Minibinder against a Mucorales NAD(P)-binding protein: what each swap does at the interface

The target is an NAD(P)-binding protein from Mucorales, and the sequence used here may be one domain of it. The binder is a 92-residue minibinder built largely from β-strands.

Target: MSYSPVIIITGASRGIGKATVIEALTKFDAKVVAVARNEDTLKQVHDQVSKEFNKGDCLELVVGDVTDPSLAQKAVKAAVDKWGRLDSIIVNAGVLEPIASIAEGSVEQWKRLYDVNVFSVITLVQASLPHLRQSEKGSIIIVSSGAALKGYKGWGAYGS
Starting design: SSVRSFEDIVETDDFSVRVVAIVDEDDDDGLDKYLFLIKIRDEDGKRRDFLPFVPEMDDGDVRTFRVRSRLGEFTFRARIDDDELEVEVERN

A model of the two together, with the target as the first chain:
Amino acid sequence: MSYSPVIIITGASRGIGKATVIEALTKFDAKVVAVARNEDTLKQVHDQVSKEFNKGDCLELVVGDVTDPSLAQKAVKAAVDKWGRLDSIIVNAGVLEPIASIAEGSVEQWKRLYDVNVFSVITLVQASLPHLRQSEKGSIIIVSSGAALKGYKGWGAYGS
Amino acid sequence: SSVRSFEDIVETDDFSVRVVAIVDEDDDDGLDKYLFLIKIRDEDGKRRDFLPFVPEMDDGDVRTFRVRSRLGEFTFRARIDDDELEVEVERN
């Protein structure tokens, strides 16, 4: 029986996140839960996957903002309910501003940055860990800007 | 969009590896982002591992990194040169 990794990908409707969804489905025989804020753009990804690659049944969509703590539970539940396992999470929802923009940003912009890049990651990891531990080799990968995330490397790629 | 992906497949008598590099080239204000998707199979295909990986980036065109998998440890040398990905893989 072929191995099909079950993966949650955040920031999945555009950019590197969308590309990762498509490559995982088409070249790695994955099952994917794709998470993004914009429902219409996620549906367009699902339409493309279904029409061009016939992989629509391998892709579940979860719409919401990663700063919503209930979103992590919905994403994990979607993976477990449909495929009974979770093997990887790939976190791609955050964007970090250069340090110069820090000096210009309001406190509210700083709170948003941390909610997206730090706290949303913690929430998803906490929801995912019980299921990742049941995987033979569970993994956590963070694809955000390198400047702010060097302190978080231990969660991801080097330990896989 | 500035996102590109590249693929290489390495076949040996002992194992096979598929590598896809997904590259998001940013403007001057940010760093390029790289995500590697790696699948390793042993020779009979019964053992498989899927390994998403973010390499540490430097100035060089060649990236050397080690990946621990269910099939053991592998050393990768990956070069991305314009529109091509070349991968060399050694099982340690």
């Amino acid at each position: 029986m072929s191995y099909s990794p079950v993966i949650i990908i955040t920031g999945a409707s555009r950019g590197i996140g969308k590309a990762t969804v498509i490559e995982a489905l088409t070249k790695f025989d994955a099952k994917v839960v794709a998470v993004a804020r914009n429902e219409d753009t996620l549906k367009q990804v699902h339409d493309q996957v279904s029409k061009e690659f016939n992989k629509g049944d391998c892709l579940e969509l979860v719409v919401g903002d990663v700063t919503d703590p209930s979103l992590a539970q919905k994403a994990v539940k979607a993976a477990v309910d449909k495929w009974g396992r979770l093997d990887s999470i790939i976190v791609n929802a955050g964007v970090l501003e250069p340090i110069a923009s820090i000096a210009e940003g309001s406190v509210e912009q700083w709170k948003r940055l941390y909610d997206v890049n730090v706290f949303s990651v913690i929430t998803l990891v906490q929801a995912s860990l019980p299921h990742l531990r049941q995987s033979e080799k569970g993994s956590i990968i963070i694809v955000s800007s390198g400047a702010a995330l060097k302190g978080y490397k231990g969660w991801g790629a080097y330990g896989s | 969009s500035s996102v590109r992906s590249f693929e290489d497949i390495v076949e040996t008598d002992d194992f096979s590896v598929r590598v896809v590099a997904i590259v998001d080239e940013d403007d001057d204000d940010g760093l390029d982002k790289y995500l590697f998707l790696i699948k390793i199979r042993d020779e009979d295909g019964k053992r498989r591992d899927f390994l998403p990986f973010v390499p540490e980036m430097d100035d060089g065109d060649v990236r050397t990194f080690r990946v621990r998998s269910r099939l053991g440890e592998f050393t990768f040398r990956a070069r991305i040169d314009d529109d091509e990905l070349e991968v060399e893989v050694e099982r340690n």

The starting design lays its strands across one helix of the target and the strand ends and loops beside it. On the binder's side, V20, I22, L35 and L37 form an oily strip over the target's helix residues I16, A19, T20, E23, A24 and F28. F50 sits among the target's Y3, P5, I7 and F28, and P52 rests on I90 and I141. Charged binder residues line the rim: E7 lies along the target's K27, S5 hydrogen-bonds to E23, and R70 forms a salt bridge with E136.

Everything below, structures and rankings alike, is computed, so a change in binding here is a prediction and not a measurement. Whether any of these designs really binds is unknown. Each variant is compared with the reference, meaning the best-ranked design up to that point, and it replaces the reference only if it ranks higher.

The first variant is P52T. P52 is on the binder's fourth strand, against the target's I90 and I141. The variant ranks lower, so the starting design stays the reference. T52 still rests on I90 but loses I141. A likely reason is that threonine's polar hydroxyl suits this oily patch less well than proline does.

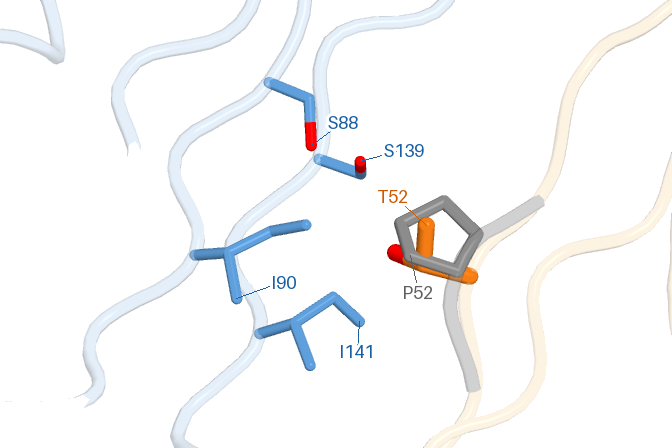
P52T in close-up, with the old side chain in gray, the new one in orange and the target's S88, I90, S139 and I141 in blue. In every panel, a dashed line is a polar contact in that particular model; the text counts only contacts that most of the models share.

Next is F6Y, on the binder's first strand. F6 has no steady contact with the target. This variant ranks higher and becomes the reference. Y6 doesn't touch the target either; the one new contact is elsewhere, where the binder's L31 now lies against S145. The contacts don't really explain the gain.

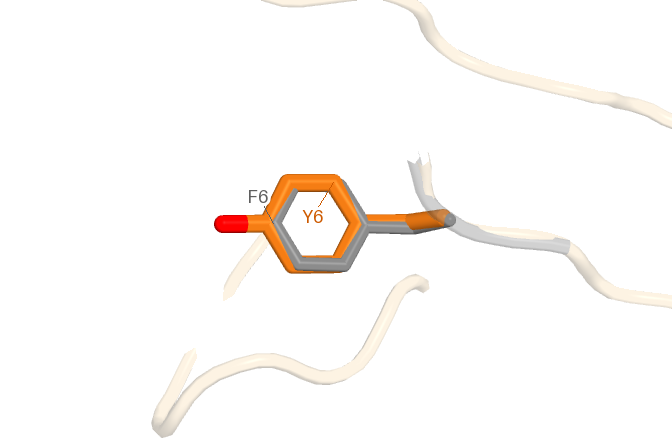
F6Y in close-up, where no target residue is close enough to be drawn.

The next variant combines R18I/L31A/F50K/R70M. In the reference, R18 lies on the target's K27 and F28, L31 on S145 and A147, and F50 on P5, I7 and F28, while R70 pairs with E136 and rests on K137. The variant ranks far lower, and the reference stays. I18 has no steady contact, A31 only grazes G146, K50 only grazes F28, and M70 keeps K137 without the salt bridge. The whole pose shifts: the binder's L37 loses T20 and A24, though E7 gains a salt bridge with K27. A charged lysine in F50's oily setting is a plausible part of the problem, but four swaps together can't be separated.

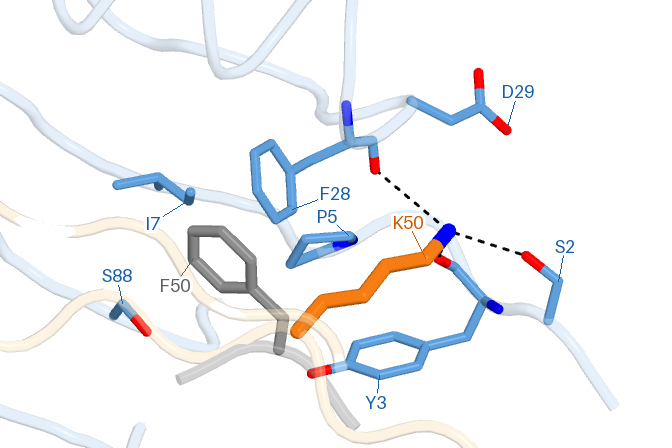
F50K in close-up, with the target's S2, Y3, P5, I7, F28, D29 and S88.

I22F/L31D/K33R/R41L comes next. I22 sits in the middle of the helix contact, on the target's I16, A19, T20 and E23. L31 touches S145 and A147, K33 rests on V95, and R41 has no steady contact. The modelled interaction gets much weaker, and the reference stays. Yet F22 keeps all four of I22's contacts, D31 gains a salt bridge with K150, and R33 hydrogen-bonds to N92 and lies on V143, S144 and S145. Among the losses are S5's hydrogen bond to E23 and L37's contact with the same residue. The new polar contacts evidently don't compensate in the model, and the contacts alone don't say which swap does the harm.

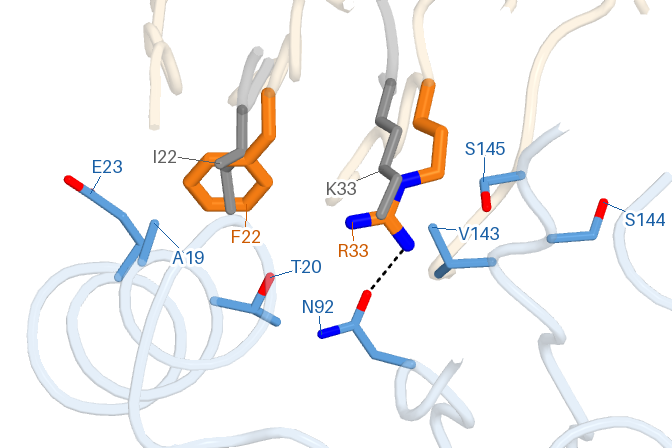
I22F and K33R in close-up, with the target's A19, T20, E23, N92, V143, S144 and S145.

S5T is a single swap on the binder's first strand, where S5 touches the target's E23 and hydrogen-bonds to it. The variant ranks about level with the reference, which stays. T5 still rests on E23 but no longer makes the hydrogen bond, so that bond seems to count for little in the prediction.

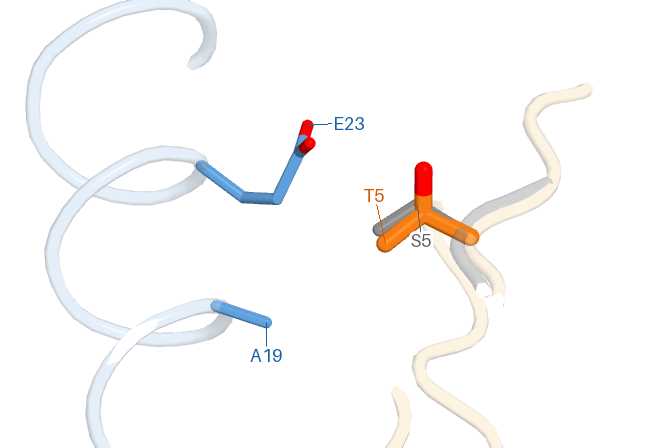
S5T in close-up, with the target's A19 and E23.

D49S is on the binder's fourth strand, where D49 just grazes the target's K137. It ranks lower, and the reference is unchanged. S49 grazes K137 too, while the binder's L31 loses its contact with S145. Serine gives up a negative charge near a positive lysine, which may account for part of the drop.

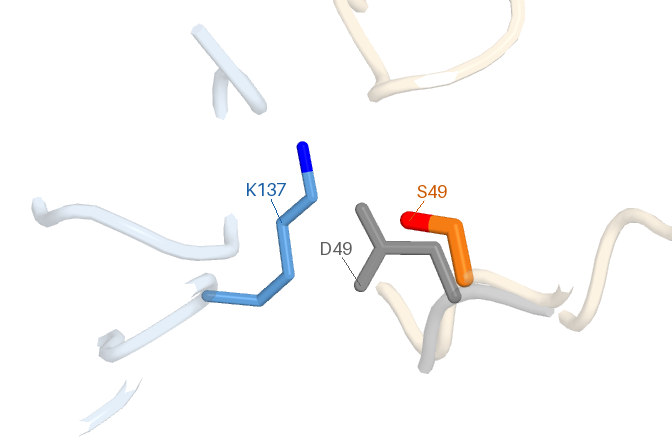
D49S in close-up, with the target's K137.

I22L/K33R/L37I/M57D changes two residues of the oily strip at once. I22 covers the target's I16, A19, T20 and E23, and L37 covers T20, E23, A24 and F28. K33 rests on V95, and M57 has no steady contact. The variant falls far below the reference, which stays. L22 keeps all four contacts, but I37 keeps only F28. R33 hydrogen-bonds to N92 and lies on S144 and S145, and D57 still touches nothing steadily. The reduced cover at position 37 is the clearest loss, though the swaps came together and the blame can't be assigned.

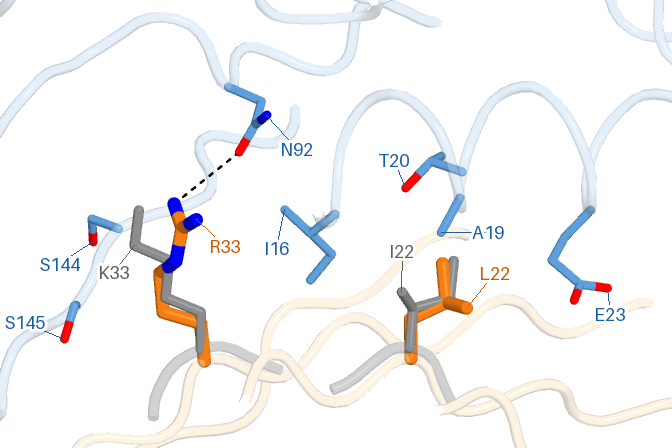
I22L and K33R in close-up, with the target's I16, A19, T20, E23, N92, S144 and S145.

R68I is on the binder's fifth strand. R68 meets the target's K137 through a backbone hydrogen bond. The ranking hardly moves, and the reference stays. I68 makes the same backbone hydrogen bond, which doesn't depend on the side chain, and that probably explains why the swap matters so little.

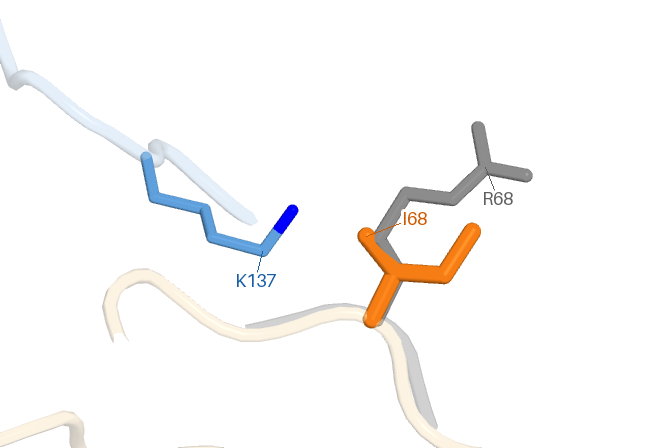
R68I in close-up, with the target's K137.

L51E is on the binder's fourth strand, where L51 only brushes the target's K137. The variant ranks lower, and the reference stays. This happens even though E51 forms a salt bridge with K137, a sensible pairing of opposite charges. L31 loses S145 again, but the contacts give no firm reason for the drop.

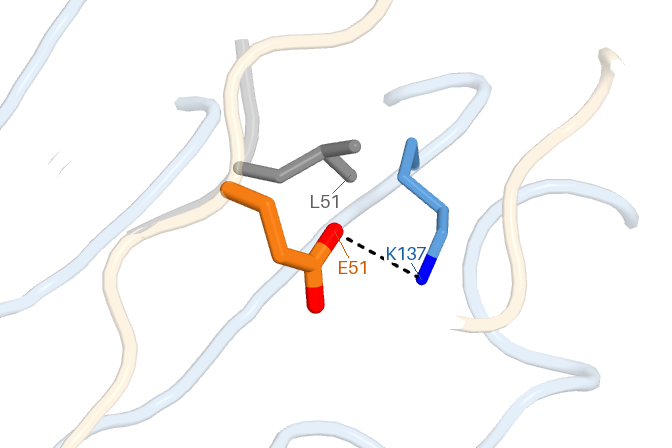
L51E in close-up, with the target's K137.

F50M tests the position on its own. F50 lies on the target's P5, I7 and F28. The modelled interaction gets far weaker, and the reference stays. M50 touches the same three residues, and P52 even gains S88, while R18 loses K27. Since the contacts look nearly intact, the likely loss is the aromatic ring itself, which a flexible methionine chain doesn't replace.

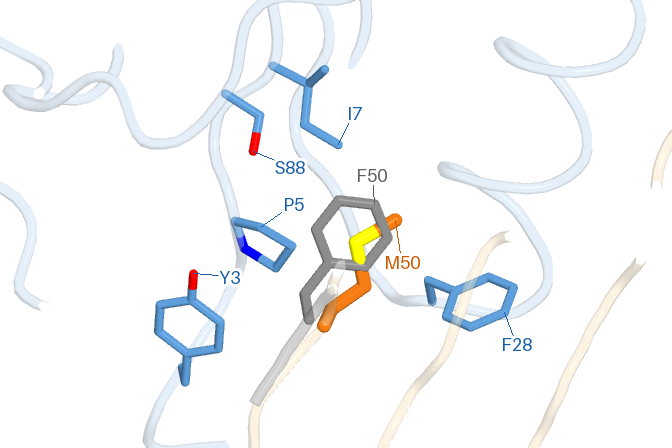
F50M in close-up, with the target's Y3, P5, I7, F28 and S88.

E7W/D24T/K33S/L51Q spreads four swaps over three strands. E7 lies on the target's K27, D24 on I16 and K33 on V95, while L51 grazes K137. The variant ranks far lower, and the reference stays. W7 still covers K27, but T24 only grazes I16, S33 only grazes S144, S145 and G146, and Q51 grazes K137 as before. R18 and R48 gain hydrogen bonds to the backbones of K27 and M1, while L31 loses S145. Serine is much shorter than lysine, which may be why position 33 has so little grip, but the drop belongs to the whole set.

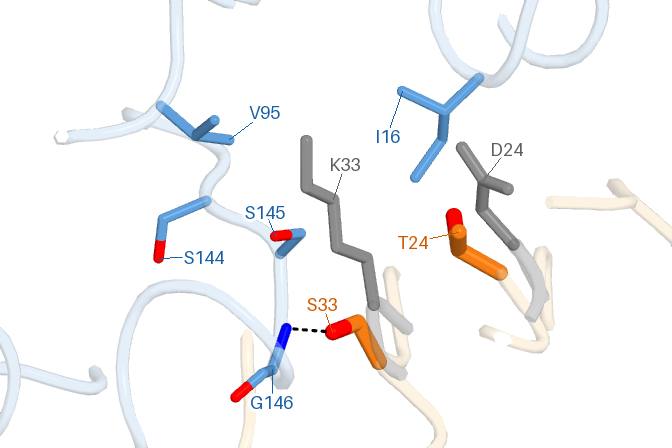
K33S and D24T in close-up, with the target's I16, V95, S144, S145 and G146.

I38V trims one methyl group on the binder's third strand, where I38 grazes the target's F28. The variant ranks lower, and the reference is kept. V38 grazes F28 as well, and the only listed change is L31 losing S145. The smaller side chain may fit slightly less well, but the contacts don't show how.

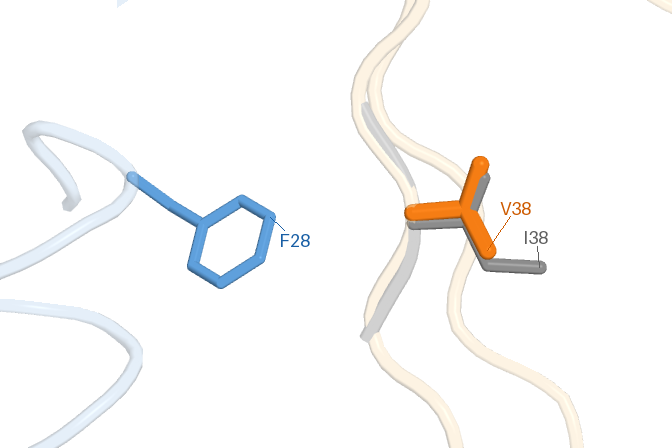
I38V in close-up, with the target's F28.

S5R/K39D/E56T/R70T changes the charge pattern around the rim. S5 hydrogen-bonds to the target's E23, K39 lies on F28, E56 has no steady contact, and R70 pairs with E136 and rests on K137. The variant ranks higher and becomes the new reference. R5 forms a salt bridge with E23, D39 stays on F28, T56 remains free of steady contacts, and T70 merely grazes K137. The pose shifts too: R41 now hydrogen-bonds to S2, V20 reaches K27 and K46 reaches M1, while V3 loses I16, R18 loses K27 and R48 loses Y3. Arginine opposite a glutamate is a natural charge match, but nothing here isolates it from the other three swaps.

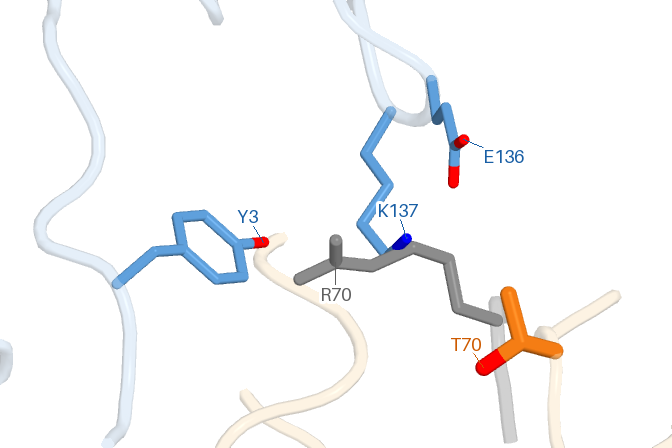
R70T in close-up, with the target's Y3, E136 and K137.

L51E now returns on the new reference, where L51 grazes the target's S139 rather than K137. This time the variant ranks about the same, and the reference stays. E51 has no steady contact. Elsewhere the changes roughly trade off: R18 regains K27 and R47 gains a backbone hydrogen bond with Y3, while V20 loses K27 and R41 loses S2. With so little contact before or after, a small effect is unsurprising.

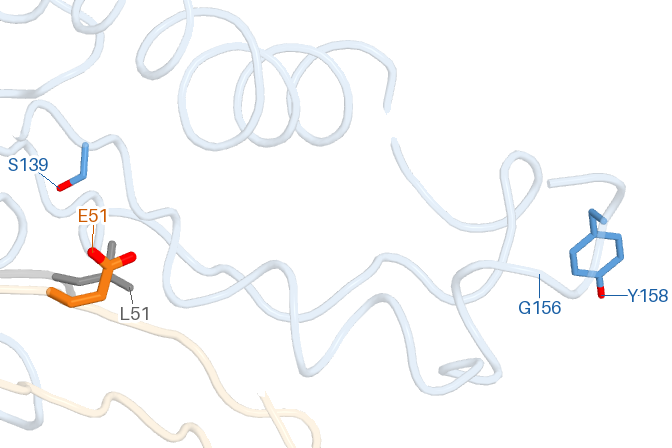
L51E on the new reference in close-up, with the target's S139, G156 and Y158.

I22V/L37M/I38A/P52F changes four residues facing the target. I22 covers I16, A19, T20 and E23; L37 covers T20, E23, A24 and F28; I38 grazes F28; and P52 rests on S88, I90 and I141. The variant ranks far lower, and the reference stays. V22 keeps only I16 and A19, M37 keeps all four of its contacts, A38 still grazes F28, and F52 adds I7 to the three it had. The pose shifts, K33 loses I16 and V143, and L35 loses I90. Valine is smaller than isoleucine and covers less of the helix, which may contribute, but the four swaps can't be told apart.

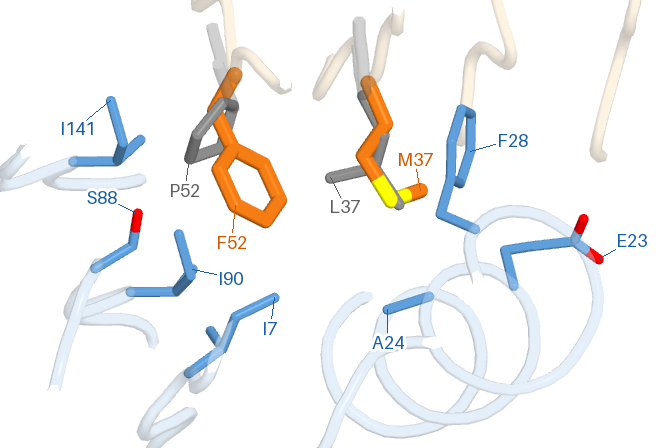
L37M and P52F in close-up, with the target's I7, E23, A24, F28, S88, I90 and I141.

The best-ranked design is therefore the one carrying F6Y/S5R/K39D/E56T/R70T, and it ranks higher than the starting design.

Final design: SSVRRYEDIVETDDFSVRVVAIVDEDDDDGLDKYLFLIDIRDEDGKRRDFLPFVPTMDDGDVRTFRVRSTLGEFTFRARIDDDELEVEVERN

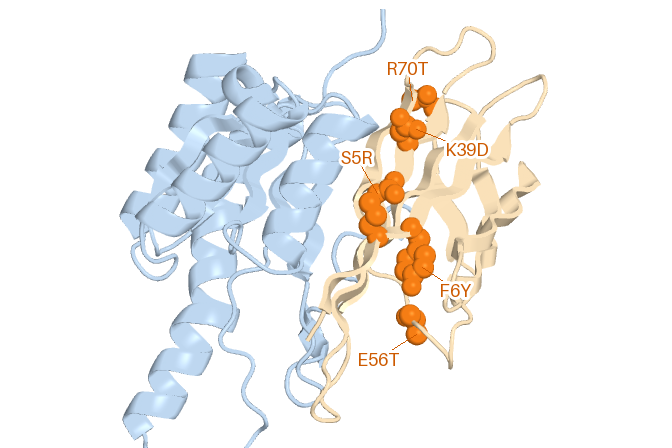
The whole final complex, with the target in pale blue, the binder in pale orange and the side chains that differ from the start as orange spheres.

What do the predictions favor against this target? First, an oily strip over the helix. In the final model, the binder's I22 and L37 cover A19, T20, E23, A24 and F28, with I16 also under I22, and L35 reaches T20, I90 and V143. Every variant that changes I22 or L37 ranks far lower, including some that keep the contacts. Those swaps always came in groups, so the advice to leave these residues alone is sound but not proven position by position.

The clearest single lesson is at position 50. The pocket formed by P5, I7 and F28 favors phenylalanine: methionine alone costs a great deal, and lysine appears in another variant that falls far. Next to it, P52 suits the patch around I90 and I141. Threonine alone ranks lower, and the larger phenylalanine occurs only within a poor group. I38 also looks best left as it is, since even valine ranks lower.

At the rim, charge should match the target's, but a new charged contact is no guarantee. Arginine at position 5 facing E23 belongs to the best design, though its own share is unknown. The salt bridge between L51E and K137 came with a lower rank, and the one between R70 and E136 is absent from the best design. D49 near K137 is worth keeping. Position 68 tolerates a swap, probably because its backbone makes the contact.

Finally, look beyond the swapped residue. L31's contact with S145 appears with the F6Y gain and vanishes in several lower-ranked variants. That is only an association, but it suggests keeping a leucine there, and avoiding swaps that disturb how this loop sits.